Designing a minibinder against 7,8-dihydroneopterin aldolase

This site on 7,8-dihydroneopterin aldolase, a folate biosynthesis enzyme from Gammaproteobacteria, presents several kinds of chemistry in a small space. A tryptophan sits on a short helix among acidic residues and glutamines, next to a loop that combines positive charge with nonpolar side chains. The problem is to cover the hydrophobic surface without stranding polar groups away from water or a partner.

Target sequence: MDRVRIEELAVEVVIGVYDWEREQTQPLLLDLWLETDFSAAFASDALEDALNYADIAERVRAFCEASRYQLLETLAGAVLRLLLEQYNASRAGVRIRKPRAIAPAMAVIECERGRDFLE

Starting binder, a helical protein of 93 residues: SINEEKLRVMQEVYPALFFAEMALERGNKRGIEKVLEFIRERKGKLPERLQKAAERLFEAAERGDIKEALEEMLRIIEEEIAKYRRIVAAENQ

Predicted complex (target, then binder):
Amino acid sequence: MDRVRIEELAVEVVIGVYDWEREQTQPLLLDLWLETDFSAAFASDALEDALNYADIAERVRAFCEASRYQLLETLAGAVLRLLLEQYNASRAGVRIRKPRAIAPAMAVIECERGRDFLE
Amino acid sequence: SINEEKLRVMQEVYPALFFAEMALERGNKRGIEKVLEFIRERKGKLPERLQKAAERLFEAAERGDIKEALEEMLRIIEEEIAKYRRIVAAENQ
Repeated sequence: MDRVRIEELAVEVVIGVYDWEREQTQPLLLDLWLETDFSAAFASDALEDALNYADIAERVRAFCEASRYQLLETLAGAVLRLLLEQYNASRAGVRIRKPRAIAPAMAVIECERGRDFLE
Repeated sequence: SINEEKLRVMQEVYPALFFAEMALERGNKRGIEKVLEFIRERKGKLPERLQKAAERLFEAAERGDIKEALEEMLRIIEEEIAKYRRIVAAENQ
């Protein structure tokens, strides 16, 4: 199964449980991947036969920057749902790095789901 | 142990100090105020060196100029976390 990856997508997002975390955005780094079939694009060389990774990146960035979740896991689930709902992918994944969450260490979460997640 | 508690509290305060730096750069006065409140609530559970650094930070905030006090507290908390990690590790042997 073929895969499109977007790595180190920087977003500014309100995230966390502390009162001070609610008062401004923080940087997060996202890695995204979508499993799909490249066969049509291999043959056609047509943009409509491929996942538009620039569009995916911008749509995910905009979604995250409008969100105000407390937990990284909740944000991750919302991103997975967006990817699976909006794009032709059999599976999607997200990895989120929160720099300095346990300063100087970062917190990292990673998850992946198939389309049955939408059900 | 009391040293484990001090370490845990420092680990909560340290990210808040970085957040305060961002808030200062962006002119986010409310964000700074929330961090100061958070530290004030926890000051008594910090090592003495950090209690004094927090007092200097609060005094600087009253003058409207926290940059130097914040940078100093960041330097001190890094040193204190490293110190207390060693103390706690020794306690658990």

Every structure and binding outcome here comes from computation, not from experiment.

The starting binder meets the site with helix 1, helix 2 and the loop between them. Each mutant is made from the best design so far and compared with it. Target residues are always marked as such, and all others belong to the binder.

1. A16E/F18M/R26H comes out far behind the starting design in the prediction. Before these helix 1 changes, A16 rests on target W20, F18 lies against target R100 and A103, and R26 makes a salt bridge to target E12 and hydrogen bonds to target T25. The mutant cannot be placed reliably on the target. A carboxylate beside the tryptophan and the loss of arginine's reach are both plausible costs, and the changes are dropped.

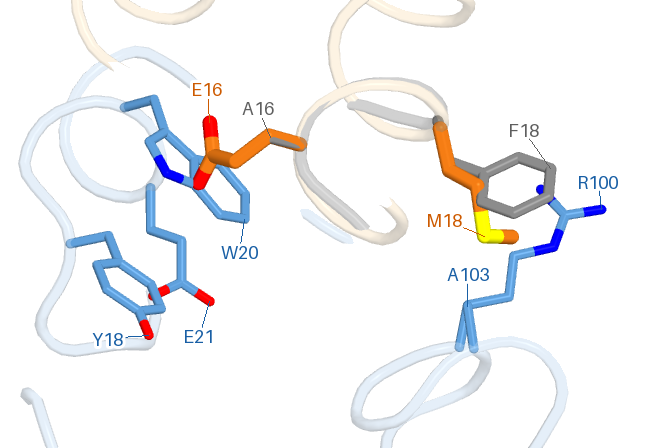
F18M and A16E, overlaid on the earlier pose near target Y18, W20, E21, R100 and A103, with old side chains gray, new ones orange and target residues blue. Here and below, any dashes link polar atoms that lie close in one sampled model; a bond that most other predictions lack is treated as absent in the text.

2. E12I/P15N is predicted to be very damaging. In the starting helix 1, E12 only grazes target Y18, and P15 sits at the fringe of target W20, R100, A101 and A103. Such slight contacts do not explain the loss, and the mutant has no dependable docked structure to inspect. The starting design stays.

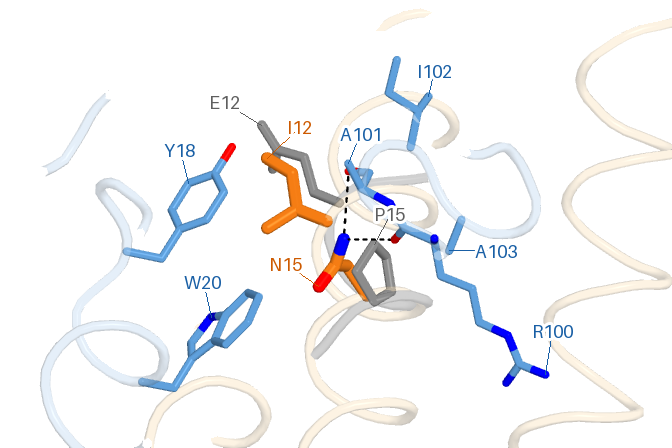
P15N and E12I beside target Y18, W20, R100, A101, I102 and A103.

3. With N28H/R30G/K34H, predicted binding is greatly reduced. Originally, loop residue N28 hydrogen bonds to target Q24 and the backbone of target E23. On helix 2, R30 pairs with the charge of target E23, while K34 lies over target W20 and E23. No convincing binding mode emerges for the mutant, which is discarded. It may lose this polar network, and glycine may also loosen the helix.

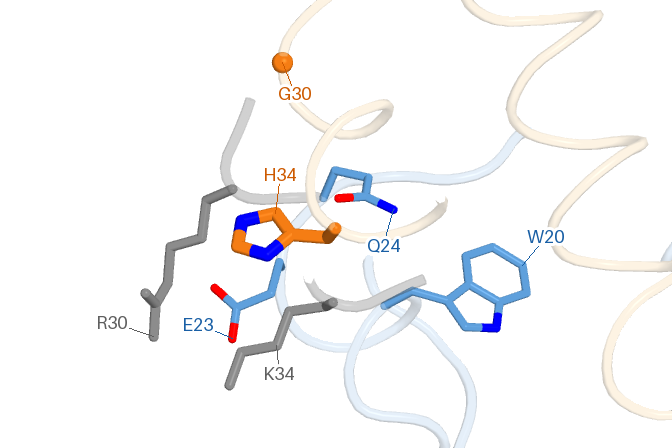
K34H and R30G with target W20, E23 and Q24.

4. For A16L/F18A/K34M, the predicted effect is strongly negative. A16 and K34 both border target W20 in the starting design, and F18 covers target R100 and A103. Leucine might crowd the tryptophan while alanine uncovers the target loop, but the mutant's position is too uncertain to tell. None of the changes is kept.

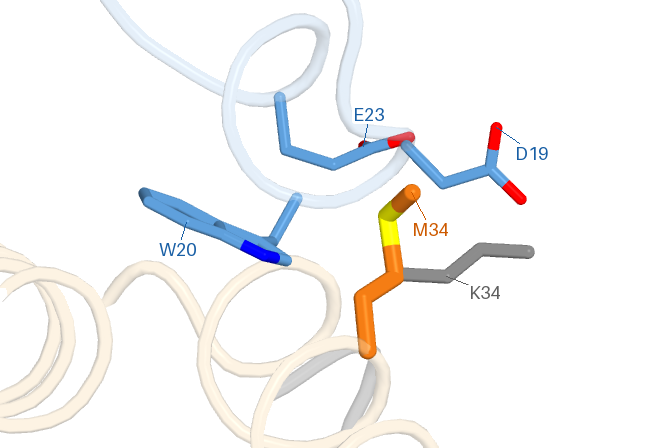
K34M, overlaid on the earlier pose, with target D19, W20 and E23.

5. Y14D is predicted to be advantageous and becomes the best design so far. The tyrosine on helix 1 leans on target A103; aspartate keeps that contact and adds a salt bridge to target R100. Nearby, Q11 gains a hydrogen bond to the backbone of target A103, while F18 loses its contact with that residue. The benefit could come from the charge pair, or simply from removing a bulky ring so that the helix settles against the loop.

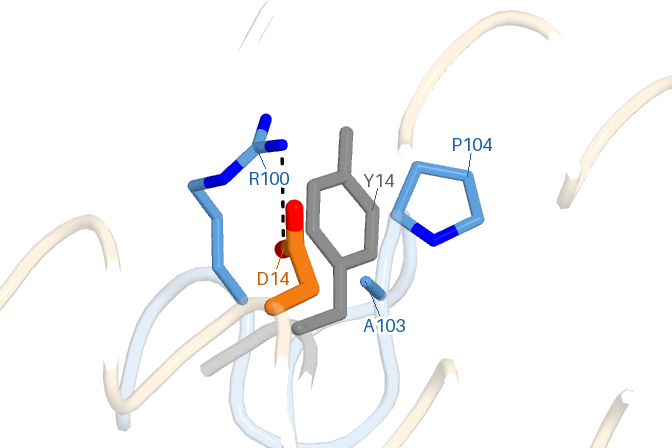
Y14D next to target R100, A103 and P104.

6. R26E falls far behind in the prediction and is not carried forward. It reverses the charge of the helix 1 residue that pairs with target E12 and hydrogen bonds to target T25. No reliable complex is obtained. The likely reason is that glutamate cannot donate arginine's hydrogen bonds and sets one negative charge against another.

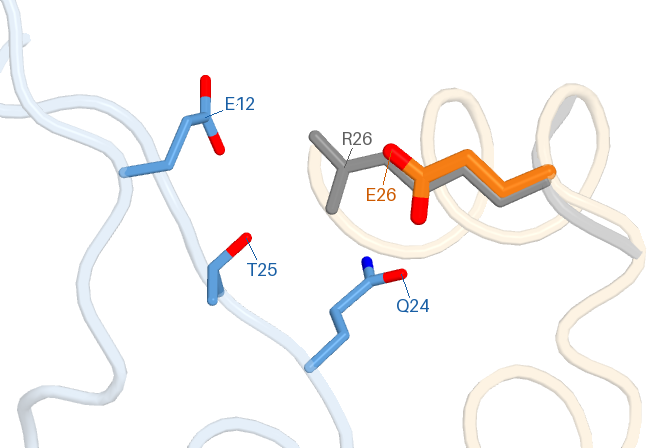
R26E, overlaid on the earlier pose, with target E12, Q24 and T25.

7. F19G/G31A improves predicted binding, and both changes are kept. F19 on helix 1 had spread over target W20, E21, E23 and Q24, whereas glycine retains only the backbone hydrogen bond to target Q24. On helix 2, A31 now meets target Q24. P15 also closes on target W20, and K34 on target D19. Removing the ring may let the helices approach more closely, though the added methyl group could contribute too.

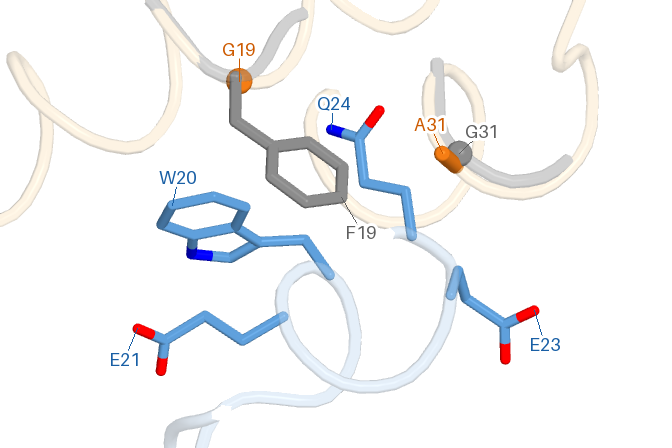
F19G and G31A among target W20, E21, E23 and Q24.

8. K29E/V35I/R85L has a positive predicted effect and is now the best design so far. On helix 2, position 29 has no lasting target contact in either form, and I35 sits against target W20 as valine did. Position 85 on helix 4 only brushes target P104, before and after. Contacts of A31 with target Q24 and of K34 with target D19 recede, so the interface offers no clear explanation for the gain.

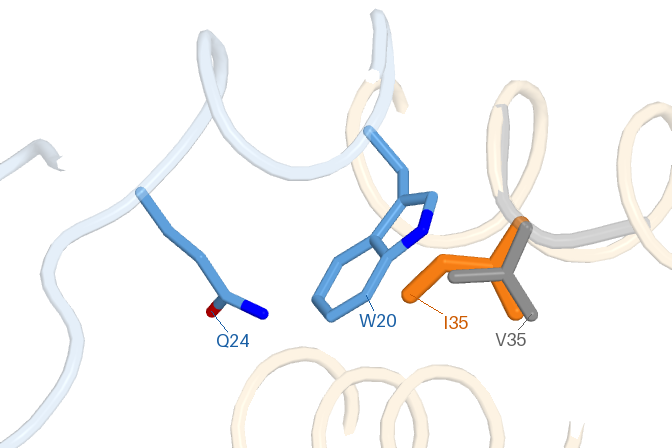
V35I beside target W20 and Q24.

9. P15Y/F18Y comes out ahead in the prediction, and both helix 1 changes carry forward. Where proline rested only on target W20, Y15 fits among target Y18, W20, E21, Q26, K98 and A101 and hydrogen bonds to target E21, Q26 and K98. A ring tipped with a hydroxyl seems well suited to this partly aromatic, partly polar pocket. Binder Y18 stays on target R100, as phenylalanine did, while M22 gains contact with target Q26 and K34 forms a salt bridge to target E23. The contacts point to Y15, although this mutant does not isolate it.

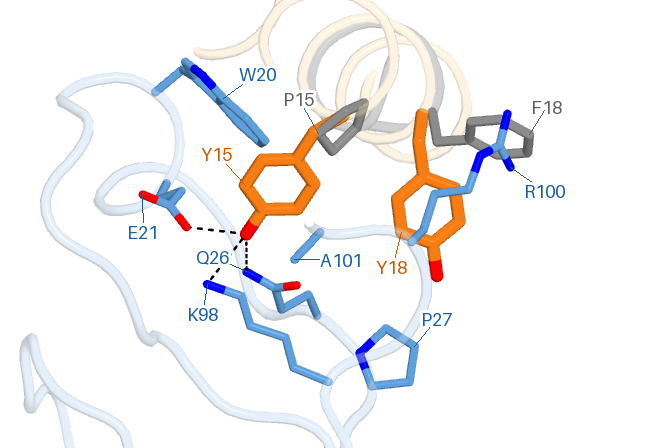
P15Y and F18Y with target W20, E21, Q26, P27, K98, R100 and A101.

10. K34L leaves predicted binding essentially unchanged. Leucine on helix 2 covers target D19, W20 and E23 as lysine does, but without the salt bridge to target E23. This suggests that lysine's hydrocarbon stem does much of the work and that its charge is dispensable. With no clear gain, K34 stays.

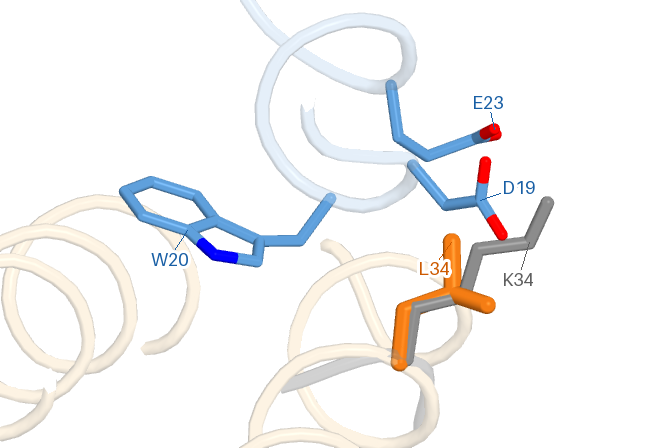
K34L against target D19, W20 and E23.

11. Predicted binding is reduced for I2V/Y15P/R30K, which is set aside. Position 2 has no stable contact with the target, and K30 preserves the salt bridge to target E23. Proline at 15, however, keeps only target W20 and gives up the tyrosine's hydrogen bonds. The backbone hydrogen bond between A23 and target Q24 also goes. Emptying the pocket is the likeliest cost, and new contacts with target P27 and A103 apparently do not repay it.

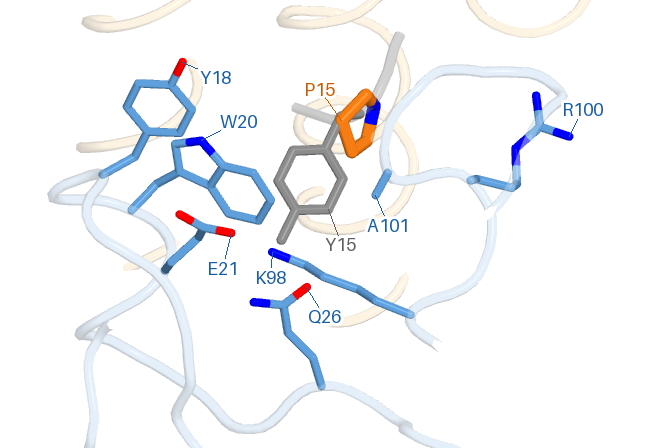
Y15P with target Y18, W20, E21, Q26, K98, R100 and A101.

12. G19A/A31E/K34E is predicted to be severely damaging and is dropped. A19 now presses on target W20, and E31 on target W20 and Q24, while E34 withdraws from target D19, W20 and E23. The hydrogen bonds of A23 to target Q24 and of N28 to target E23 disappear. The acidic patch probably repels the new carboxylates, and extra bulk at 19 and 31 may hinder a close approach.

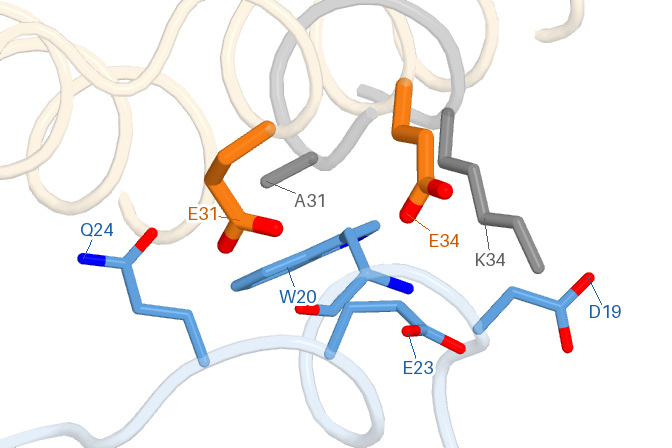
K34E and A31E near target D19, W20, E23 and Q24.

13. The predicted effect of Q11F/M22S/K34F is large and negative. F11 loses glutamine's packing against target I102 and its hydrogen bond to the backbone of target A103, and the shorter S22 no longer reaches target Q26. F34 still covers target D19, W20 and E23, without a salt bridge, and D14 parts from target R100. Since leucine is tolerated at 34, the helix 1 changes look more suspect, though the larger ring could also interfere. None is adopted.

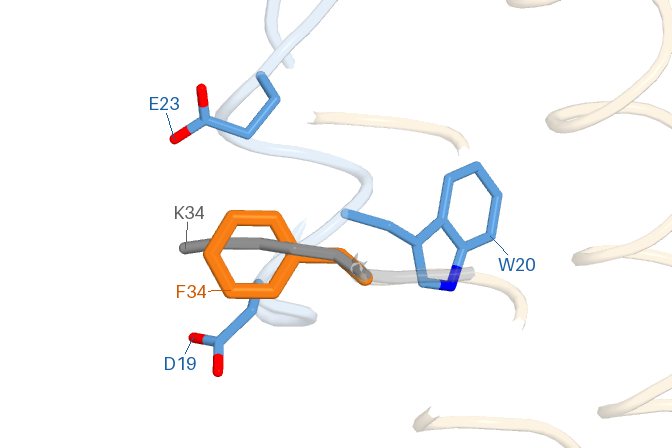
K34F alongside target D19, W20 and E23.

14. A31Y sharply reduces predicted binding, so alanine stays. The small helix 2 residue lies just at the edge of target W20, E23 and Q24. Tyrosine makes fuller contact with target E23, but A23 and R26 lose their hydrogen bonds to target Q24, and N28 loses its bond to the backbone of target E23. The ring appears to act as a wedge, gaining a contact of its own at the expense of its neighbors.

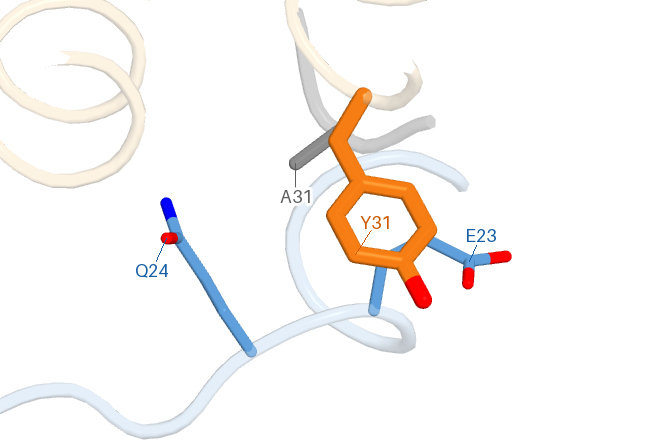
A31Y beside target E23 and Q24.

15. D14I/Y15I/R30H lands far behind in the prediction and is discarded. I14 exchanges the salt bridge to target R100 for contact with target A103. I15 reaches only target W20 and A101, with no side-chain hydrogen bonds, and H30 touches target E23 without pairing charges. Binder E21 picks up a salt bridge to target R100, but the combined loss of polar contacts and pocket filling presumably outweighs it.

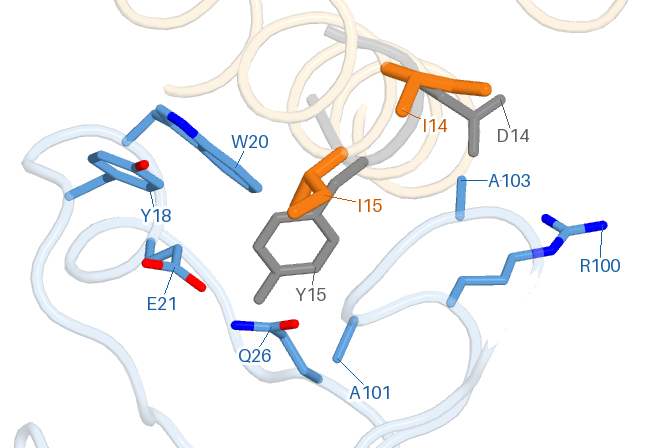
Y15I and D14I with target Y18, W20, E21, Q26, R100, A101 and A103.

16. Q11N/R26F is predicted to be highly damaging. Asparagine, a methylene shorter than glutamine, only skims target I102 and A103 and misses the backbone hydrogen bond. F26 finds no lasting partner, whereas arginine engaged target E12, Q24 and T25. Helix 1 thus seems to lose a polar anchor at each end of its binding face, and neither change is kept.

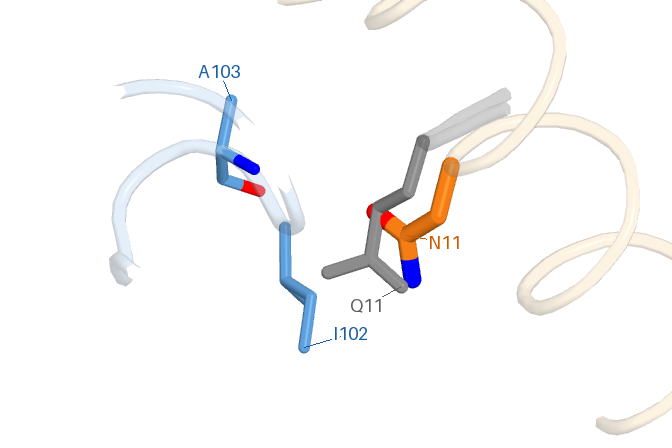
Q11N next to target I102 and A103.

17. Y15L/M22N comes out behind in the prediction and is not retained. Leucine holds on to target W20 but leaves the rest of the tyrosine's pocket, and N22 loses methionine's contact with target Q26. Both changes therefore uncover that glutamine. As with proline and isoleucine, a purely aliphatic residue at 15 seems an incomplete substitute, though each comes with other changes.

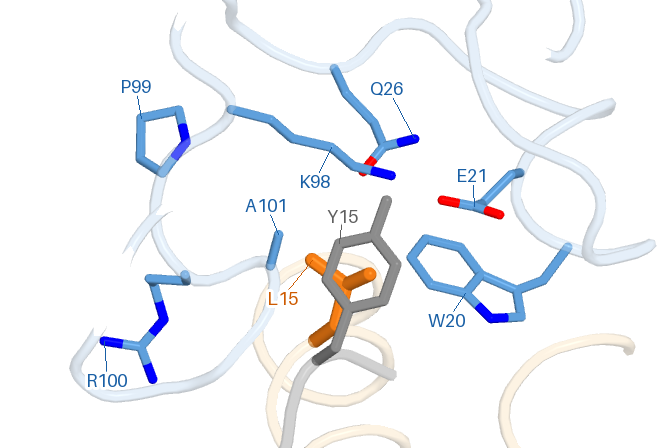
Y15L with target W20, E21, Q26, K98, P99, R100 and A101.

18. For A16V/R26H, predicted binding is much reduced, and the best design so far stands. Histidine, shorter than arginine and mostly neutral, keeps none of the links to target E12, Q24 and T25. V16 still meets target W20, but F38 loses contact with that ring and K34 disengages from target E23. The loss of arginine fits the other results at 26, while crowding by valine may add to the cost.

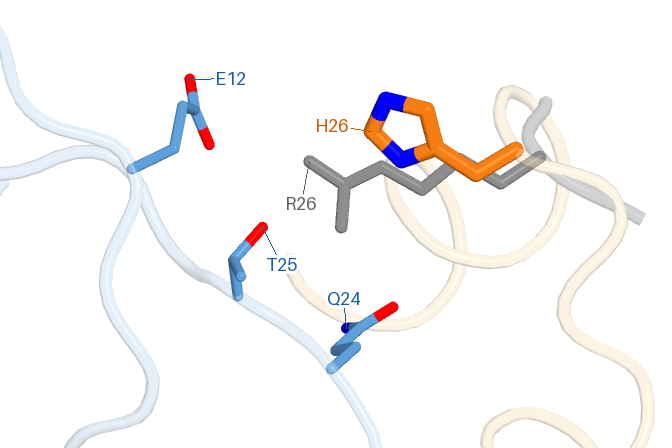
R26H near target E12, Q24 and T25.

19. D14A/I35L is predicted to be tolerated, with no clear gain, and is not carried forward. A14 gives up the salt bridge to target R100, and L35 takes over isoleucine's contact with target W20. Binder E12 gains a hydrogen bond to target Y18, and I81 reaches target A103. Either these compensate, or the benefit of Y14D owes more to removing tyrosine than to adding charge.

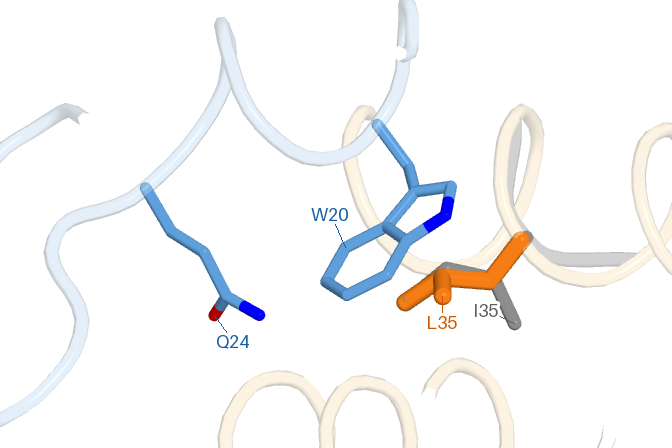
I35L beside target W20 and Q24.

The best design overall is mutant 9, which carries Y14D/P15Y/F18Y/F19G/K29E/G31A/V35I/R85L. It comes out far ahead of the starting binder in the prediction, with a confidently modelled interface.

Final sequence: SINEEKLRVMQEVDYALYGAEMALERGNERAIEKILEFIRERKGKLPERLQKAAERLFEAAERGDIKEALEEMLRIIEEEIAKYLRIVAAENQ

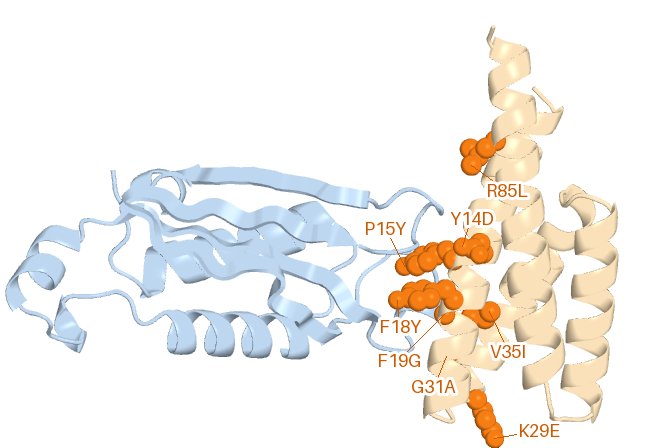
The whole final complex, with the target pale blue, the binder pale orange and side chains that differ from the start as orange spheres.

The predictions favor a binder that surrounds target W20 with nonpolar surface and supplies partners for the polar groups around it. A16, I35, F38 and the stem of K34 enclose the tryptophan, with leucine tolerated at 34 or 35. Tyrosine is the preferred residue among those tried at 15, where it joins this cluster and hydrogen bonds to target E21, Q26 and K98.

Position 26 calls for a long, positive hydrogen bond donor facing target E12, Q24 and T25: every mutant that replaces its arginine falls far behind in the prediction. Q11 against target I102 and A103, M22 on target Q26, and N28 and R30 at target E23 also look worth keeping, although the evidence comes only from combined changes. Position 14 does well with a small residue, and the salt bridges from 14 and 34 appear optional.

The predictions also favor very small side chains near target Q24, with glycine at 19 and alanine at 31. They argue against bulk at 31, negative charge facing the target's acidic residues from 26 and probably from 31 or 34, and aliphatic replacements for Y15.